# Shaping a minibinder's interface with an N-acetyltransferase

The starting design is a 94-residue helical minibinder that lays its second and third helices, and the loop after them, against ribosomal protein S18-alanine N-acetyltransferase from an unclassified Shewanella. All structures and binding outcomes here are computed rather than measured.

Target sequence: MTRQLTGLSLSDISAMASIAQQLDYPLSETSLQGCFGALYRVSGIRVVDELVGFCICQQIIDEVTLLDICVAPAYQGQGIGCQLLQDSQQAAKQANAVVIMLEVKASNLGAQRLYQKFGFEQTGKRPNYYQTPQGREDAILMDWRID

Starting design: MRELLKEVYEKIKNILDENFSQDDEEVTQELKEFVEELLSIVRSSEPSISTEKLMRAARKLYRDSAIIPIHRPNSDPVIEDMKEVLELIEELVS

Backbone model:
């Protein structure tokens, strides 16, 4: 199946929310509508006509924040998250950014290793930042410096 | 710039004084809009040590208020960011 990386628009919000719902990730259509302003870049990967993953980035002047990267469960483990992350890095370079920043759960070691593989380094930690069923959990702050 | 900073100051202060919770999507979206306004004001101003500090604090506030993870973040970082931004505005306009 051929994958197509494309920019997303407001017409993709329902598909994005559906992917988040499959992941038990409460990302509302209201919040997604707020991610299509001038400071945002939203990209996705389609298999045929089905959206199977997306990435939301925000750029303020020369700093990018990777706000979200989601891959539908049926398509995980196939390199789609890697492709979305690499696209985000290329877009940031083309837009003259100097850094991409992100936050990730301390327990999500898989995501942390993926980010490290693509050159992100831990820069800090937010104690007790996320609420989970087991209590509060730290967030790991990671940056990718461009040059 | 001083008058515009005072207007944004009052908007952010009102959010802080009303016991901000990041779970309130409408208030959080309002905050993001006020911080976008602040970023625009500072970006158009002449660079100084004070405006660079405010720019960094405003970027941090905006980033922290924009995060919507699956396991709701506590509001403490956003609350602390708002306090820092308000203090830096006070220093600039005093």
């Amino acid at each position: 199946m051929t994958r197509q990386l494309t920019g997303l628009s407001l017409s993709d919000i329902s598909a994005m929310a559906s992917i988040a719902q499959q992941l038990d990730y409460p990302l509302s259509e209201t919040s997604l509508q707020g991610c299509f302003g001038a400071l945002y870049r939203v990209s996705g990967i389609r298999v045929v006509d089905e959206l199977v993953g997306f990435c939301i980035c925000q750029q303020i002047i020369d700093e990018v924040t990777l706000l979200d990267i989601c891959v539908a469960p049926a398509y995980q483990g196939q390199g789609i998250g890697c492709q979305l992350l690499q696209d985000s890095q290329q877009a940031a370079k083309q837009a003259n950014a100097v850094v991409i920043m992100l936050e990730v759960k301390a327990s999500n070691l898989g995501a942390q290793r993926l980010y490290q593989k693509f050159g992100f380094e831990q820069t800090g930690k937010r104690p007790n930042y996320y609420q989970t069923p087991q209590g509060r959990e730290d967030a790991i702050l990671m940056d990718w410096r461009i040059d | 710039m001083r008058e515009l900073l005072k207007e944004v100051y009052e908007k952010i202060k009102n959010i802080l004084d009303e016991n901000f919770s990041q779970d309130d999507e409408e208030v959080t979206q309002e905050l993001k809009e006020f911080v976008e306004e602040l970023l625009s004001i500072v970006r158009s101003s002449e660079p100084s040590i004070s405006t660079e500090k405010l720019m960094r604090a405003a970027r941090k506030l905006y980033r922290d208020s924009a995060i919507i993870p699956i396991h709701r973040p506590n509001s403490d970082p956003v609350i602390e960011d708002m306090k820092e931004v308000l203090e830096l505005i006070e220093e600039l306009v005093s």

The binder's helix 3 crosses the target's strands, from Ile60 and Ile61 to Glu103 and Arg126. Helix 2 runs alongside, while the loop after helix 3 meets target Tyr129. Each mutant is made from, and compared with, the best design so far, called the incumbent. Mutations always refer to the binder.

## Helix 2 and the middle of helix 3

The first mutant combines E25N and E36D. Glu25 hydrogen-bonds to target Ser28, and Glu36 rests against target Leu39. The predicted change in binding is a decrease, and the starting design stays. No reliable bound arrangement emerges, but the shorter side chains may fail to reach their partners.

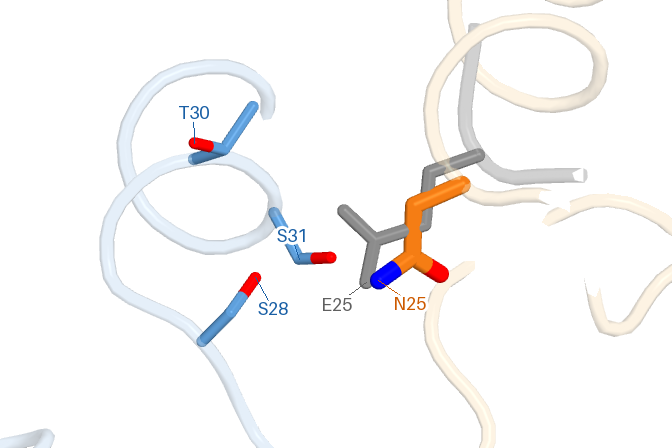
E25N beside target Ser28, Thr30 and Ser31, with the old side chain gray, the new one orange and target residues blue. Dashes in these pictures mark polar contacts in a single prediction; the text follows the consensus of the predictions, so the two can differ.

Next come L39E, D64T and I67V. Binder Leu39 contacts target Ile60, Asp64 forms a salt bridge with target Arg126, and Ile67 leans on target Glu103. If these mutations are introduced, binding is predicted to weaken greatly. The mutant cannot be placed with confidence. Putting charge against a hydrophobic residue and removing a salt bridge are both plausible costs.

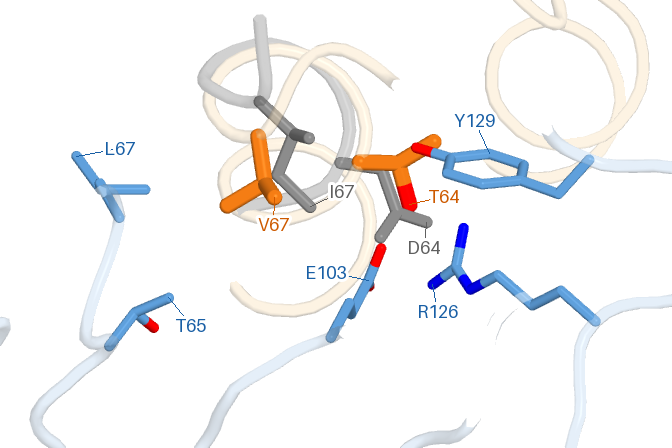
D64T and I67V, laid onto the earlier pose, near target Leu67, Glu103 and Arg126.

E25A, R63Y and P73R alter the partners of target Ser28, of Thr65 and Met101, and of Tyr129, respectively. Once they are in place, the binder is expected to bind far more loosely. Its position is uncertain, and the effects of a lost hydrogen bond, an added ring and a freer loop cannot be separated.

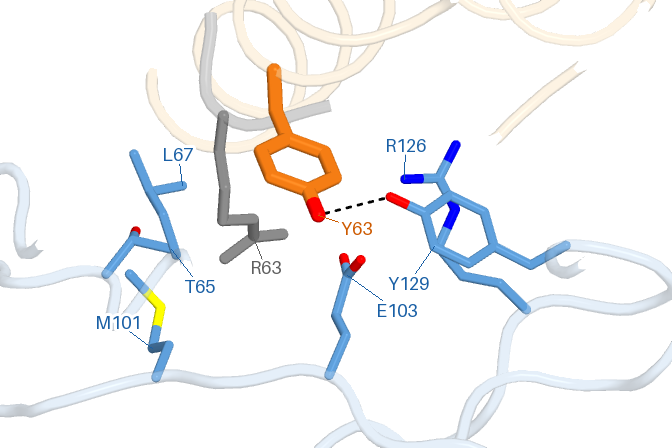
R63Y among target Thr65, Met101, Glu103 and Arg126.

R63Q alone replaces an arginine that lies against target Thr65 and Met101, close to the like charge of target Arg126. The computed effect is a decrease in binding, with no dependable pose. Arginine's reach or charge apparently outweighs any repulsion, perhaps because target Glu103 is also nearby.

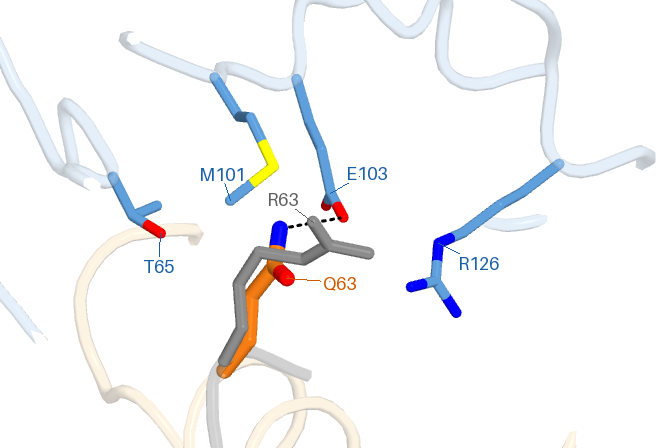
R63Q with target Thr65, Met101, Glu103 and Arg126.

Y62F and R63K change that arginine and its neighbor Tyr62, which hydrogen-bonds to target Tyr40 and contacts target Gln58 and Ile60. If both are introduced, predicted binding weakens sharply. No clear arrangement explains why, though lysine may be a poor substitute for arginine's broad guanidinium group. The starting design is still the incumbent.

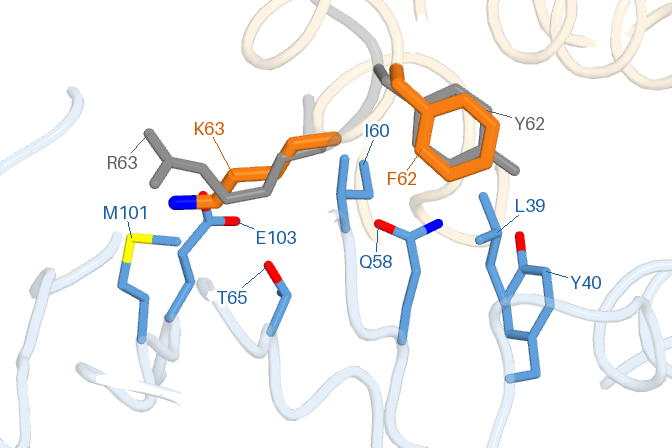
Y62F and R63K near target Tyr40, Gln58, Ile60, Thr65 and Met101.

## The rim near target Tyr40

K32M replaces a helix 2 lysine that only grazes target Gly34 and Tyr40. With methionine in place, the binder is predicted to bind far more tightly, and this mutant becomes the incumbent.

Met32 merely brushes Tyr40, so its own contacts do not explain the gain. Elsewhere, binder Glu25 and the Pro69 backbone gain hydrogen bonds to target Ser31, and Ile67 moves from target Glu103 to Tyr129. Binder Tyr62 loses its bond to Tyr40, and Ile70 leaves target Tyr25. An uncharged side chain at the rim may let the binder settle differently.

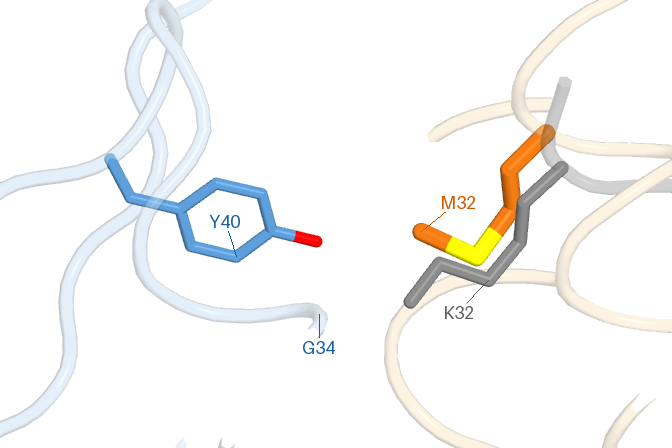
K32M beside target Gly34 and Tyr40.

## Hydrophobic patches and their borders

E36R and I70V follow. Glu36 touches target Leu39, while Ile70 now nestles among target Leu27, Cys35, Leu67 and Asp68. The predicted change is a large decrease in binding, and no trustworthy pose results. Either the charge reversal or the smaller hydrophobic side chain could be responsible.

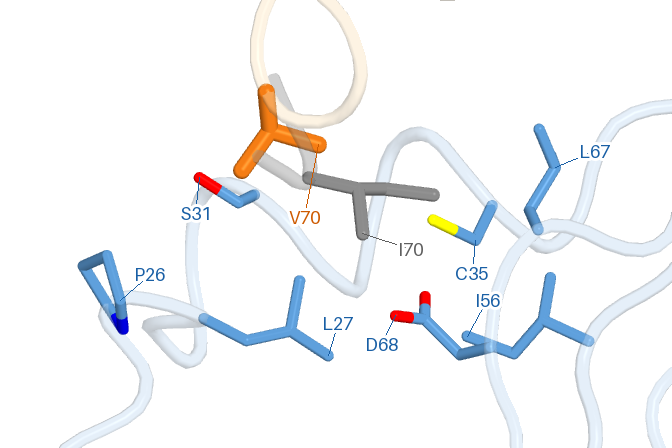
I70V among target Leu27, Cys35, Leu67 and Asp68.

R43L and P77S act at opposite ends of the interface, where Arg43 meets target Ile61 and Pro77 meets target Arg126 and Tyr129. If the pair is introduced, binding is expected to weaken greatly. Leu43 keeps the Ile61 contact, but Ser77 hardly reaches its partners. Lost proline packing is a likely contributor, although it is not tested alone.

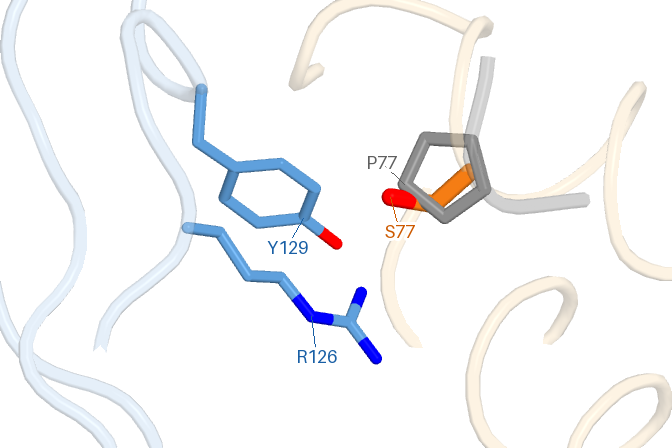
P77S beside target Arg126 and Tyr129.

Y62E and A66V replace a tyrosine lying on target Leu39, Gln58 and Ile60, and an alanine facing target Leu67. With both present, the modelled binder holds far more loosely and has no well-defined position. Glutamate may be unwelcome on this largely nonpolar patch, or valine may crowd a close fit.

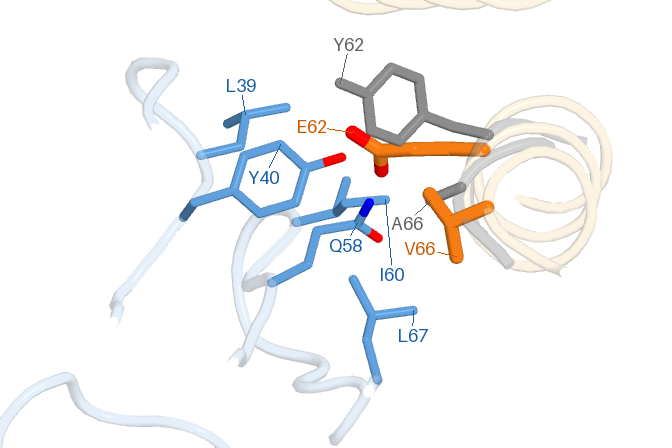
Y62E and A66V, laid onto the earlier pose, with target Leu39, Gln58, Ile60 and Leu67.

R43W is paired with N74M. Arg43 contacts target Ile61, and Asn74 hydrogen-bonds to the backbones of target Asn128 and Tyr129. The computed result is a decrease in binding. Trp43 still touches Ile61. Met74 keeps the main-chain bond and lies against target Tyr129, Gln131 and Arg136, but loses the Asn128 bond. The added packing may not repay that loss, or tryptophan may fit poorly.

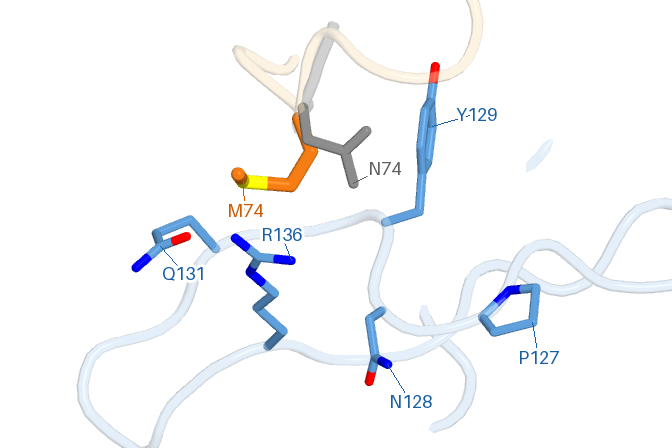
N74M near target Asn128, Tyr129, Gln131 and Arg136.

M32K and R59K put lysine at two sites. Met32 skims target Tyr40, while Arg59 lies across target Ile60, Ile61 and Glu63 and forms salt bridges with Asp62 and Glu63. If these mutations are made, binding is predicted to weaken. Lys59 keeps both salt bridges with less packing, and Lys32 hydrogen-bonds to Tyr40. Given the result for K32M alone, the reversion is the likelier cause, despite its new bond.

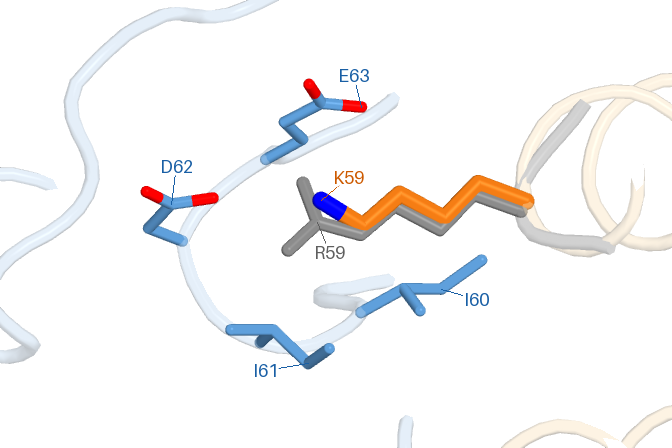
R59K with target Ile60, Ile61, Asp62 and Glu63.

R43H again changes the partner of target Ile61, and H71I replaces a histidine that bonds to the backbone of target Leu67 and rests on Tyr130. Once both are present, the binder is expected to bind far more loosely. The pose is unresolved, but isoleucine's inability to make side-chain hydrogen bonds may contribute.

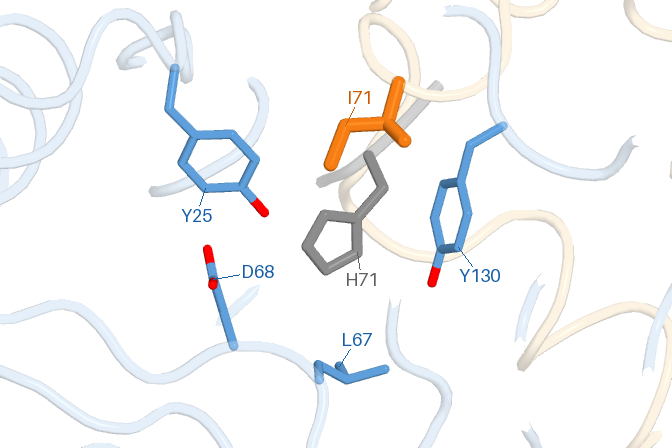
H71I among target Tyr25, Leu67, Asp68 and Tyr130.

I70V now appears alone, trimming one carbon from the side chain held by target Leu27, Cys35, Leu67 and Asp68. The predicted change is a large decrease in binding. Val70 touches target Leu27 and Ser31, and the whole binder shifts. Binder residues 66 to 68 find new contacts, but Arg43 and Met55 leave target Ile61, and Glu25 loses its bond to Ser31. Isoleucine probably anchors the pose by filling this hollow.

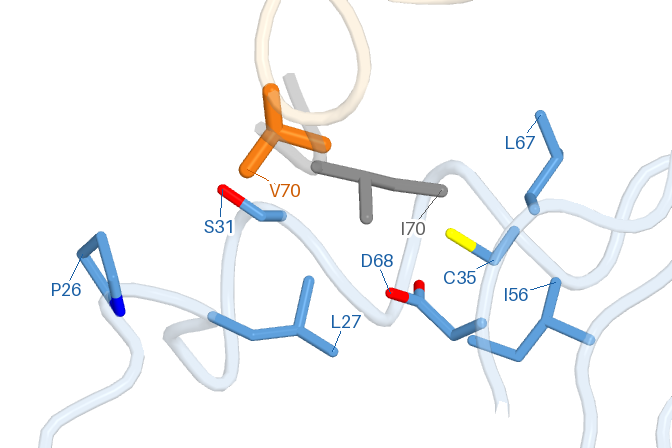
I70V with target Leu27, Ser31, Cys35, Leu67 and Asp68.

E36I and M55Q replace the residues resting on target Leu39 and Ile61, respectively. If they are introduced, modelled binding weakens greatly, leaving the K32M design as incumbent. Neither new residue keeps a steady contact. Binder Arg59 also stops packing against target Glu63, and Ala66 against target Leu67, suggesting that the loosening spreads inward.

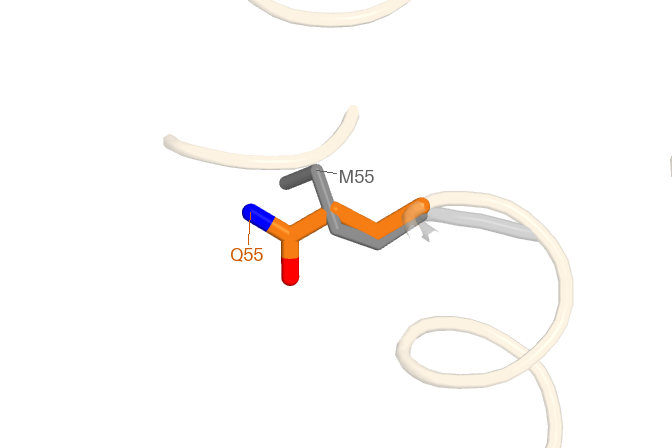
M55Q, with the old binder laid onto the new pose and no target residue close enough to draw.

## Along helix 3 and beside target Ser31

R59K returns with P69L. Arg59 pairs with target Asp62 and Glu63, while Pro69 touches target Ser31 and makes a backbone hydrogen bond to it. With these mutations in place, the binder is predicted to bind more tightly, and both are carried forward. The salt bridges and backbone bond persist, and binder Gln29 gains a hydrogen bond to the backbone of target Thr30. Leucine may suit the helix better than proline, but neither mutation is isolated.

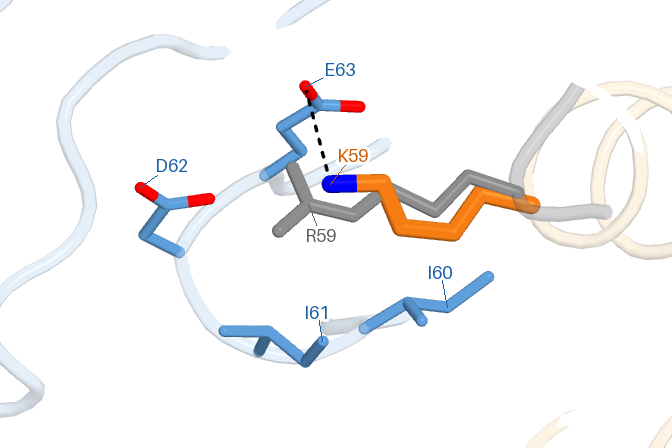
R59K beside target Ile60, Ile61, Asp62 and Glu63.

Q29I, Y62N and R72K come together. Gln29 bonds to the backbone of target Thr30, Tyr62 covers target Leu39, Gln58 and Ile60, and Arg72 has no lasting contact. The predicted change in binding is an increase, making this mutant the incumbent. Ile29 lies against target Thr30 and Gly34, Asn62 hydrogen-bonds to Gln58 while still touching Ile60, and Lys72 grazes target Pro26 and Ser31. Binder Leu39 also regains target Ile60, although Pro77 leaves target Arg126. The new packing and polar bond may both help, but their shares are unknown.

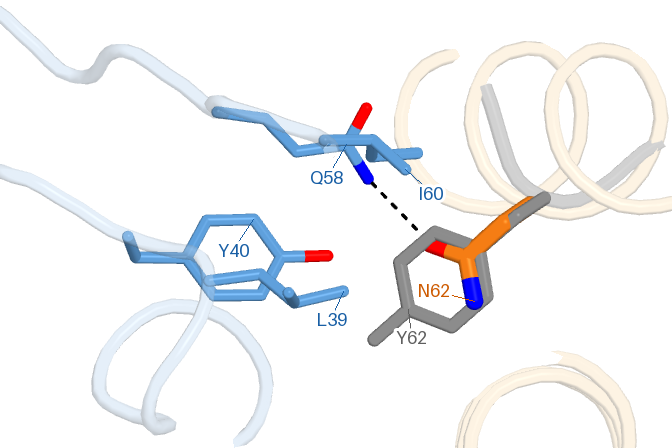
Y62N among target Leu39, Tyr40, Gln58 and Ile60.

## The whole interface

The best design carries Q29I, K32M, R59K, Y62N, P69L and R72K. Its interface is confidently modelled, and its predicted binding is far better than that of the start.

Final design: MRELLKEVYEKIKNILDENFSQDDEEVTIELMEFVEELLSIVRSSEPSISTEKLMRAAKKLNRDSAIILIHKPNSDPVIEDMKEVLELIEELVS

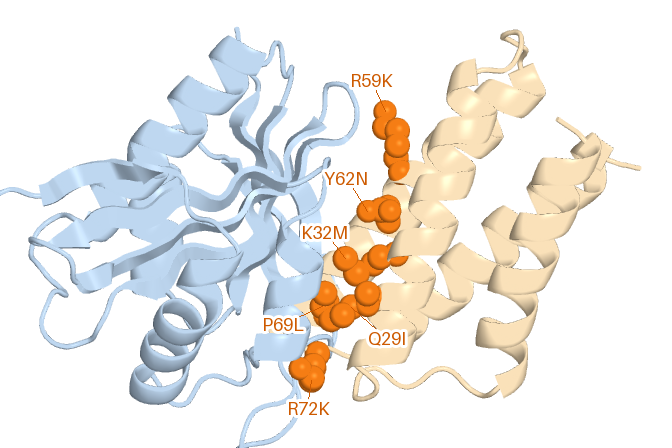
The final complex, with the target pale blue, the binder pale orange and the side chains that differ from the start as orange spheres.

The clearest lessons come from single mutations. The predictions favor isoleucine over valine at binder position 70, against target Leu27 and Cys35; methionine over lysine at 32, near target Tyr40; and arginine over glutamine at 63, which in the final design bonds to target Thr65 and Glu103.

Combined mutations give more tentative guidance. The predictions favor a positive charge at binder position 59 facing target Glu63, hydrophobic residues at 29 and 69 against the target helix around Ser31, and a neutral polar residue at 62 for target Gln58. They also favor keeping binder Leu39, Arg43 and Met55 over target Ile60 and Ile61, Glu25 and Glu36 along helix 2, Asp64 opposite target Arg126, a small Ala66, and His71, Pro73, Asn74 and Pro77 around target Tyr129 and Tyr130. They argue against acidic residues beside target Ile60, and against assuming that a conservative substitution is harmless where a side chain already fits closely.